# Mutating an antibody Fv against tektin

The target is tektin from an unclassified Prymnesiovirus, possibly a single domain of it.

Target sequence: MPMMISQYNRYTTDAPTDIQKARWAYDVAAKNYADANKAISVRQNWVKVSNERGVSVALDLTAYIRARVEKEKLLDETKAIVAKENAGQTKSRIGSYISNYKLGKATKKVCDLEKTLRETIDVIEVTEMVLQRCNDRIEGNKNDLEEAIRDKERKNTTMIHAQDNLAEAKMDECQSRRWI

Starting Fv, numbered sequentially along each chain: VH: QVQLQQSDAELVKPGASVKISCKASGYTFTDYAMHWAKQKPEQGLEWIGYIYPKSDMIKYNEKFKGKATLTADKSSSTAYMQLNSLTSEDSAVYFCKRSGGNHWGQGTTLTVSS VL: DIQMTQSPASLSVSVGETVTITCRASENAGFLLAWYQQKQGKSPQLLVYAVSDLADGVPSRFSGSGSGTQYSLKINSLQSEDFGSYYCQHKKEGALTFGGGTRLEIK

A model of the two together, with the target as the first chain:
């Protein structure tokens, strides 16, 4: 609550009321300006935190993409081994056993690589969506910060006008009392 | 902009085969799997399978093995689904869907009628 | 293969009400769980991915939650444009599993 107007009644009924109104308006404007500064600090923190999360997700995505590329290369190489062993099978009993062993080993490796590649692709797809959401959140937070800064500037202007009005009310009261 | 354009509606006789296409644009076709799903009138979605074009890695829902065959043409960025030995139970809308994100084809209505 | 049991199968509600749709998985479904909305005659549209993350353009009245074998989609303050069908979807090793669907009708 602003200061009680009754503290100024000893000069004139109207003049102390005018000073108290101007003082109350200044106190409100100063409070609003202080609150606007706190809002800026909060939004600066939101930008910082959201940016840190976005960087972390982007690094994870990069690592997953590298893993995908490595697995794709190894899968291609292993499939080439399977194709070679299929084409090179012999009719001898010993040659057939050796070729079947190599083929079975390479075929199992293809299966294992495809499983891990599917899992890696699944994680990449979700991580890409999470990264996009992080980037949208960063942009939204930056826009909110810009608006909070503009709001502070408006409230600073209001506070300056209220300060000037208070100074004028004090000056008018001083002059009026000199002639009374 | 990601776009998936499916081939036109088909009306076919029982026992025939059909090949539905899904032409992709707006992204690197080989970097994402292409899924297919079936939806009978006023019923739910049923996953058929997917193909990962970069390595020709394919996976089918067990229910659709022998019914559906998935292929992809990298040069035209087009995925295909062939349905064999058609019966009235195959009458449905079929969708292609790119893996990752919200990218669906418009659907292809298949009607199997004698 | 994982099984997804979605409930209820249909629901008739008024604008402004709050709706909860559930999916129960036969095993731990993890975080690769999504929700789709489908209008009649249209392709499904993504609402929620990674259990709780809203897709682009989805209103904040939609929310997803859950873990393990129980997942939910909540619609607060239902709007007339929210009627249609809703599906949960799980992904494992590339394979998709859809819930049976929930038809949401405006009373």
């Amino acid at each position: 609550m602003p200061m009680m107007i009754s503290q100024y009644n000893r000069y004139t009924t109207d003049a102390p009321t005018d000073i108290q109104k101007a003082r109350w308006a200044y106190d409100v404007a100063a409070k609003n300006y202080a609150d606007a500064n706190k809002a800026i600090s909060v939004r600066q923190n939101w930008v910082k935190v959201s940016n840190e999360r976005g960087v972390s997700v982007a690094l994870d995505l990069t690592a997953y993409i590298r893993a995908r590329v490595e697995k794709e290369k190894l899968l291609d190489e292993t499939k080439a081994i399977v194709a070679k062993e299929n084409a090179g099978q012999t009719k001898s009993r010993i040659g057939s056993y050796i070729s079947n062993y190599k083929l079975g080993k390479a075929t199992k490796k293809v299966c294992d690589l495809e499983k891990t590649l599917r899992e890696t692709i699944d994680v990449i797809e979700v991580t890409e969506m999470v990264l996009q959401r992080c980037n949208d959140r960063i942009e939204g937070n930056k826009n909110d910060l810009e608006e909070a800064i503009r709001d502070k500037e408006r409230k600073n202007t209001t506070m300056i006008h209220a300060q000037d009005n208070l100074a004028e009310a004090k000056m008018d009261e001083c002059q009026s009392r000199r002639w009374i | 902009q990601v776009q998936l354009q499916q081939s036109d509606a088909e009306l076919v006789k029982p026992g025939a085969s059909v090949k539905i296409s899904c032409k992709a644009s707006g992204y690197t076709f080989t970097d994402y799997a292409m899924h297919w799903a079936k939806q009978k009138p006023e019923q739910g979605l049923e996953w058929i399978g997917y193909i990962y074009p970069k390595s020709d890695m394919i996976k089918y829902n067990e229910k659709f093995k022998g019914k559906a065959t998935l292929t992809a043409d990298k040069s035209s960025s087009t995925a295909y689904m062939q349905l064999n030995s058609l019966t009235s139970e195959d009458s449905a809308v079929y969708f292609c869907k790119r893996s990752g994100g919200n990218h669906w084809g418009q659907g292809t209505t298949l009607t199997v009628s004698s | 293969d994982i099984q997804m049991t979605q409930s209820p199968a249909s629901l008739s509600v008024s604008v402004g009400e709050t709706v909860t749709i559930t999916c129960r998985a036969s095993e731990n479904a993890g975080f690769l769980l999504a929700w789709y909305q489908q209008k009649q005659g249209k392709s499904p549209q993504l609402l929620v991915y990674a259990v709780s993350d809203l897709a682009d353009g989805v209103p904040s009245r939609f929310s997803g939650s859950g873990s393990g074998t129980q997942y939910s989609l909540k619609i607060n303050s239902l709007q007339s444009e929210d009627f249609g069908s809703y599906y949960c979807q799980h992904k494992k090793e590339g394979a998709l599993t859809f819930g049976g669907g929930t038809r949401l009708e405006i009373k």

Every structure and binding outcome here is a computed prediction, and none has been measured.

## Variant 1: VH G100P and VL K91R

This pair is predicted to weaken binding greatly. In the parent, VH G100 only grazes target E125, while VL K91 forms a salt bridge with it and packs against target D122. The variant has no reliable pose. Proline may constrain CDR-H3, or arginine may fit poorly despite keeping the charge, but the two effects cannot be separated.

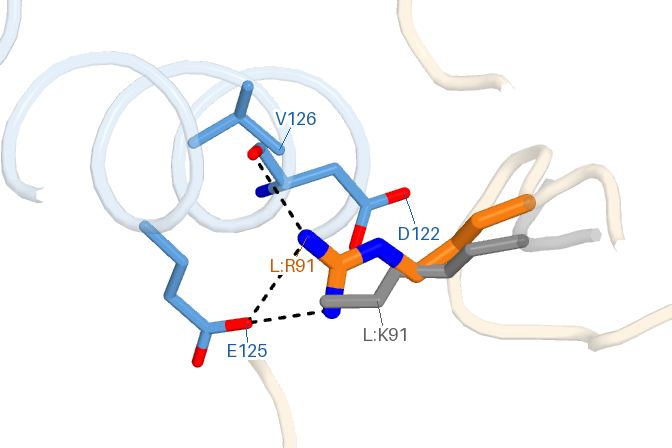
VL K91R, with the old side chain in gray, the new in orange, and target D122, E125 and V126 in blue. Each close-up shows one of several predicted models, with close polar atoms joined by dashes; the description keeps to bonds found in a majority of the models.

## Variant 2: VH Y50K and VH G100K

The double mutant is superior by the score and becomes the parent. VH Y50 packed against and hydrogen-bonded to target R118, whereas the lysine forms a salt bridge with target D122. VH K100 fills space the glycine left open, lying against target E125 and pairing with target E128.

Elsewhere, VL F31 and VL L32 reach target V123 and VL D53 gains a salt bridge with target R133, while VH Y32 and VH Y52 lose hydrogen bonds. Positive charge plausibly suits this acidic stretch of helix, though neither lysine can be credited alone.

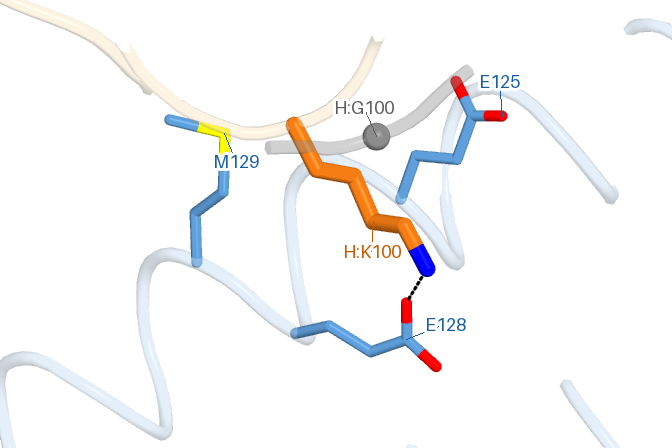
VH G100K beside target E125, E128 and M129.

## Variant 3: VL K91L and VL E93I

By the model, this variant is far less likely to bind. VL K91 touches target D122 and V126 and pairs with target E125. VL E93 rests on target K115 and makes backbone hydrogen bonds with target E119 and D122. No dependable pose survives, perhaps because two hydrophobic side chains suit this charged surface poorly.

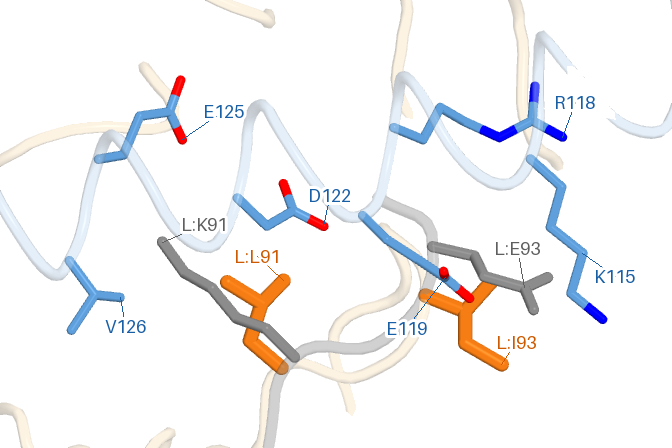
VL E93I and VL K91L with target K115, E119, D122 and E125.

## Variant 4: VL F31L

Leucine here is predicted to weaken binding sharply. The parent's CDR-L1 phenylalanine covers target V123 and V126, and the model cannot place the mutant with confidence. Since leucine is also hydrophobic, the valines probably need the ring's broad face or longer reach.

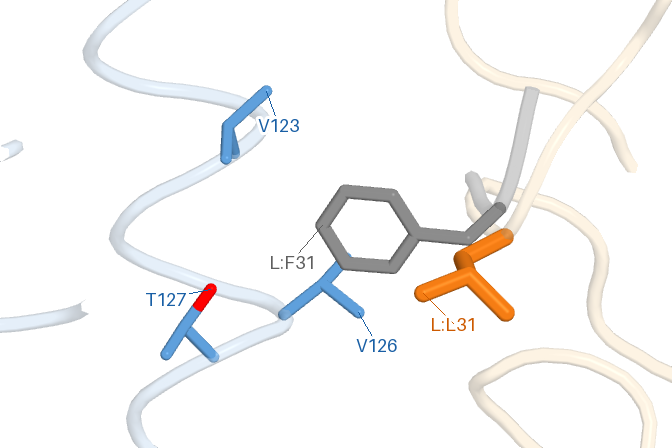
VL F31L next to target V123, V126 and T127.

## Variant 5: VL S52D

By the score, the aspartate is inferior. The serine only brushes target R133, and its replacement makes no lasting contact, so the added charge finds no partner. VL E93 also loses its backbone hydrogen bond with target E119 and sits against that like-charged side chain, which may account for the decline.

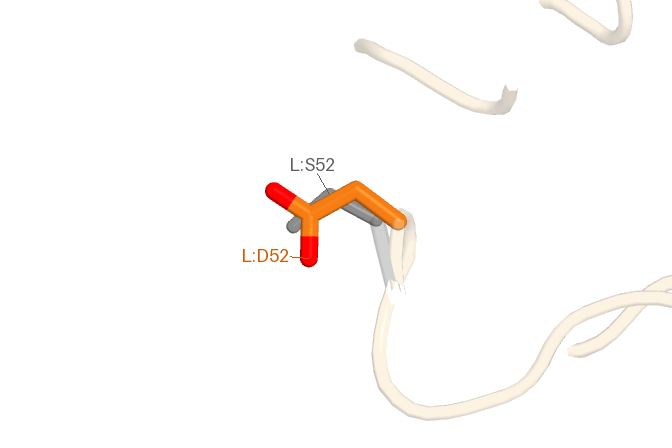
VL S52D, with no target residue near enough to draw.

## Variant 6: VL K92L

The model finds binding much less likely with this mutation and gives no trustworthy pose. The lysine makes only glancing contact with target E119 and D122, too little to explain so large a loss. Its charge may complement those acids from a distance, or it may support the shape of CDR-L3.

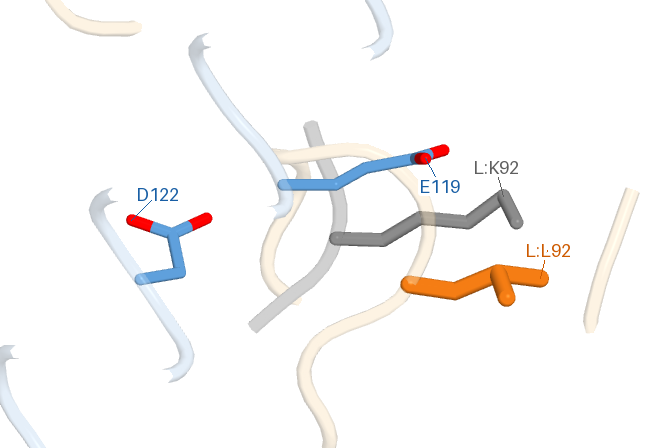
VL K92L near target E119 and D122.

## Variant 7: VH G101W

Tryptophan at this CDR-H3 position is predicted to weaken binding. The glycine scarcely meets target M129, while the indole packs against target M129 and Q132, and VH S99 gains a hydrogen bond to target E125. However, VL E93 again trades its backbone bond with target E119 for like-charge contact. The extra packing may come at the cost of fit elsewhere.

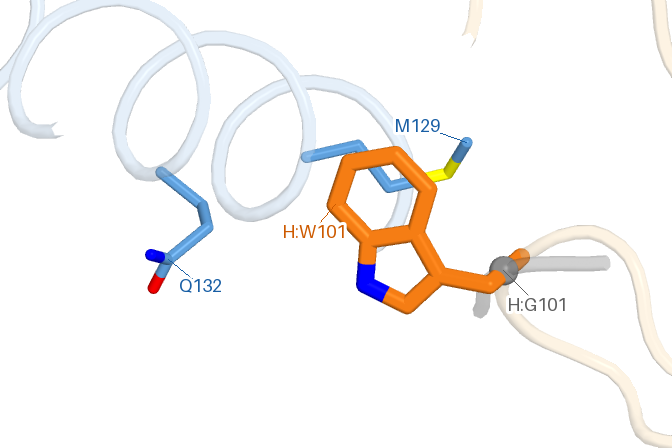
VH G101W against target M129 and Q132.

## Variant 8: VL L54Q and VL K91F

Together these mutations are far inferior by the score, leaving the pose uncertain. VL L54 hydrogen-bonds to target R133 through its backbone, which glutamine could in principle also do. VL K91F puts an uncharged ring where the lysine meets target D122, E125 and V126. That looks the likelier cause, but it is not isolated.

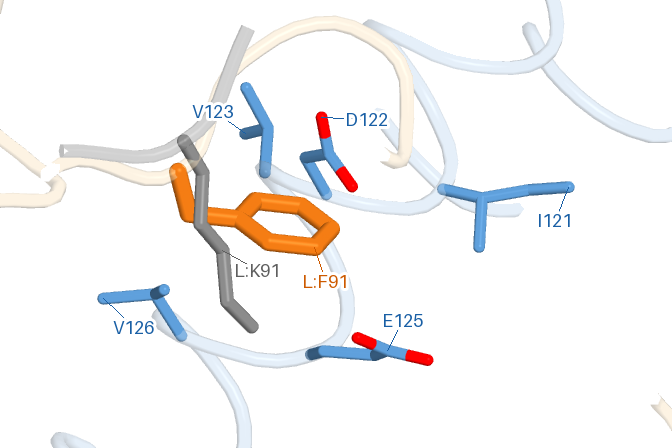
VL K91F, laid onto the parent's pose, with target D122, E125 and V126.

## Variant 9: VL L32I and VL Y49W

Predicted binding weakens severely with this pair, and no firm pose emerges. VL L32 packs against target D122, V123 and V126. The framework residue VL Y49 lies on target M129, V130 and R133 and hydrogen-bonds to the methionine's backbone. Isoleucine branches closer to the main chain, and tryptophan is larger and lacks the hydroxyl, so either could spoil a close fit.

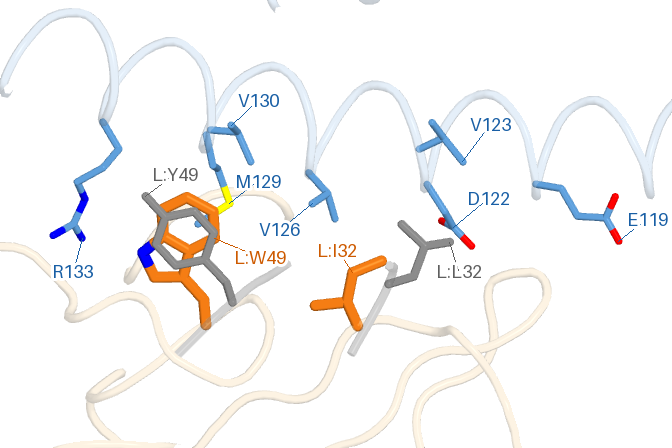
VL Y49W and VL L32I with target V123, V126, M129, V130 and R133.

## Variant 10: VH S99M

Methionine makes the Fv far less likely to bind, by the model. The serine lightly touches target E125 in this parent, and the mutant cannot be placed reliably. A long nonpolar side chain may crowd the glutamate, though the sparse contacts leave the cause open.

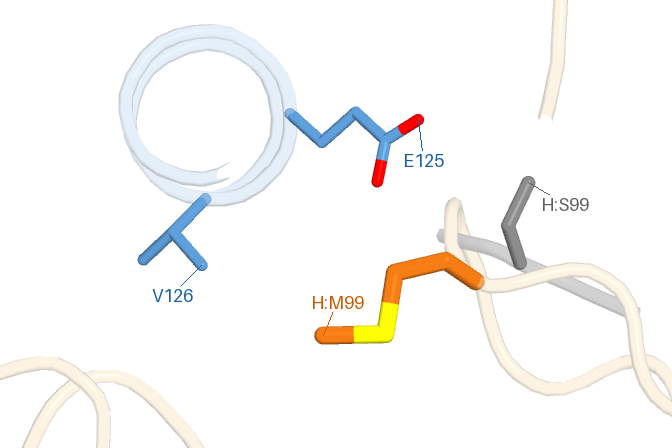
VH S99M beside target E125 and V126.

## Variant 11: VL D53R

This charge reversal is predicted to weaken binding drastically. The aspartate packs against target R133 and forms a salt bridge with it, whereas the mutant has no credible pose. Arginine would remove that pairing and bring two positive charges together, a likely reason for the loss.

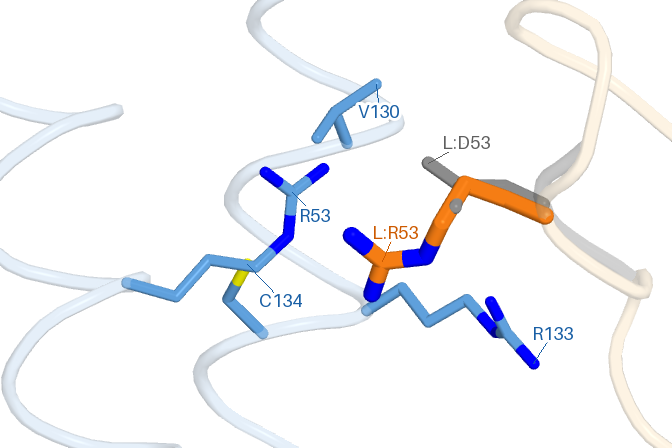
VL D53R, laid onto the parent's pose, with target R53, V130, R133 and C134.

## Variant 12: VH S55R

By the model, this variant is more likely to bind, and it becomes the parent. The serine has no persistent contact, but arginine stretches along target E72 to form a salt bridge with target D76. Nearby, VH Y52 regains packing on target I121, and VH M57 on target E114 and L117.

Anchoring CDR-H2 to this acidic patch seems to outweigh the losses, which include a backbone hydrogen bond from VL E93 to target D122 and the contacts of VL K91 with target E125 and V126. The VL K91 salt bridge therefore appears dispensable here.

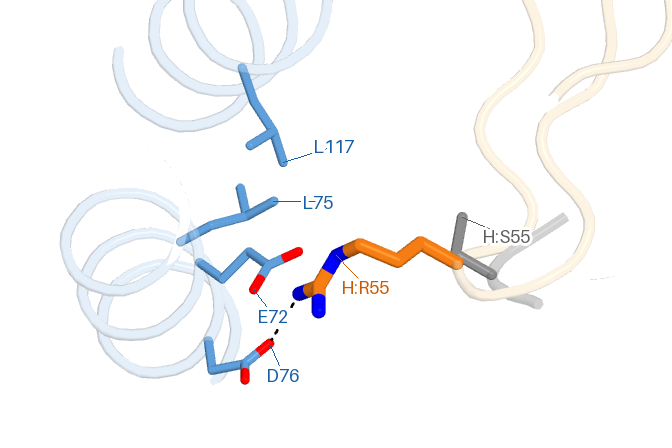
VH S55R with target E72, L75, D76 and L117, the old binder laid onto the new pose.

## Variant 13: VH K50R

Arginine is predicted to strengthen binding, so this variant is the new parent. Both side chains form a salt bridge with target D122. The visible gains are in CDR-L3, where VL E93 and VL G94 add backbone hydrogen bonds with target R118 and D122, respectively. The broader guanidinium group may hold the aspartate where that loop can better engage it.

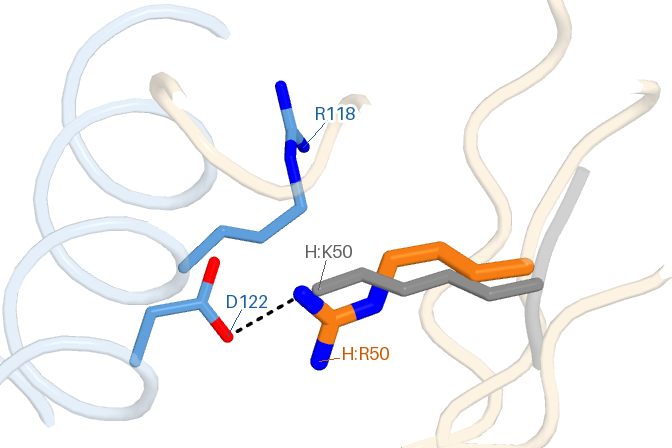
VH K50R with target R118 and D122.

## Variant 14: VL G94S

The serine variant is inferior by the score. It keeps the glycine's backbone bond to target D122, adds another hydrogen bond to that residue and packs against target R118. However, VH R50 loses its salt bridge with target D122 and lies against the like-charged target R118. The hydroxyl may be competing with the arginine for the aspartate.

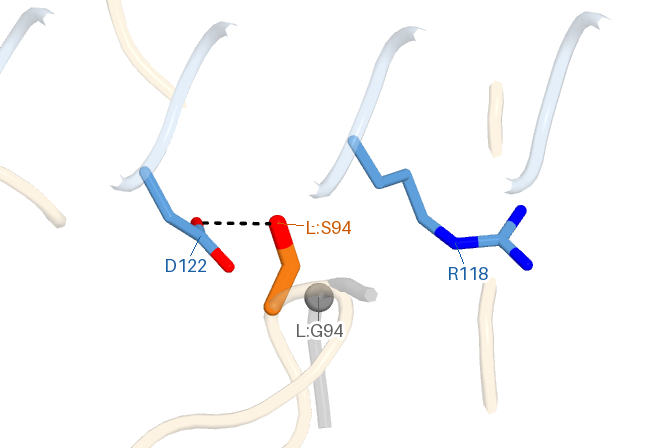
VL G94S with target R118 and D122.

## Variant 15: VL S52D

On the current parent, this mutation leaves predicted binding essentially unchanged, and the serine is kept. A faint contact with target R133 again gives way to no steady contact, while VH R50 picks up packing on target R118. This time VL E93 keeps its bond with target E119, which may explain why the earlier penalty is absent.

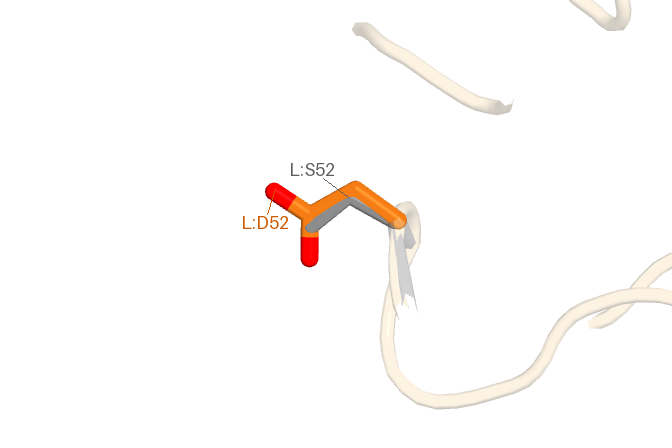
VL S52D, with no target residue within drawing range.

## Variant 16: VH R55Y and VL Y49M

The model rates this pair less likely to bind. VH Y55 hydrogen-bonds to target E72 and packs on target E72, L117 and I121, but gives up the salt bridge with target D76. VL M49 touches target M129 and R133, losing the tyrosine's hydrogen bond to the target backbone and its contact with target V130.

VH K54 gains a salt bridge with target E72, while VH R50 loses its own with target D122. The new contacts apparently fail to repay these losses, and either mutation could be responsible.

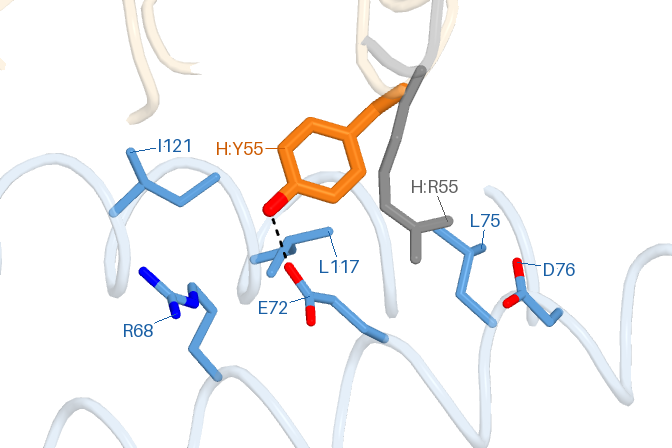
VH R55Y among target E72, D76, L117 and I121.

## The final design and what tektin favors

Variant 13 is the best overall, carrying VH Y50R, VH S55R and VH G100K. It is far superior to the starting Fv by the score, and its interface is predicted with confidence.

Final sequences: VH: QVQLQQSDAELVKPGASVKISCKASGYTFTDYAMHWAKQKPEQGLEWIGRIYPKRDMIKYNEKFKGKATLTADKSSSTAYMQLNSLTSEDSAVYFCKRSKGNHWGQGTTLTVSS VL: DIQMTQSPASLSVSVGETVTITCRASENAGFLLAWYQQKQGKSPQLLVYAVSDLADGVPSRFSGSGSGTQYSLKINSLQSEDFGSYYCQHKKEGALTFGGGTRLEIK

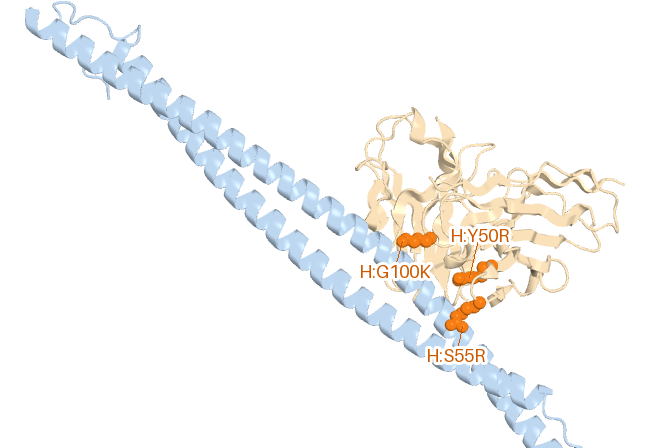
The final complex, with tektin in pale blue, the Fv in pale orange and the side chains changed from the start as orange spheres.

The predictions favor long, positive side chains facing the acids of this helical surface: VH R55 for target D76, VH R50 for target D122 and VH K100 for target E128. Target R133 calls for the opposite charge, supplied by VL D53.

The hydrophobic strip of target V123, V126, M129 and V130 appears sensitive to shape. The model prefers the ring of VL F31 and, on evidence from paired mutations, VL L32 and VL Y49. It also favors keeping CDR-L3 intact, with lysines at VL 91 and 92 and the backbone bonds of VL E93 and VL G94.

Mutations to avoid include hydrophobic replacements in CDR-L3, bulk at VH 99 or VH 101, and positive charge at VL 53. Added contacts are also a poor predicted trade when they cost the salt bridge between VH R50 and target D122.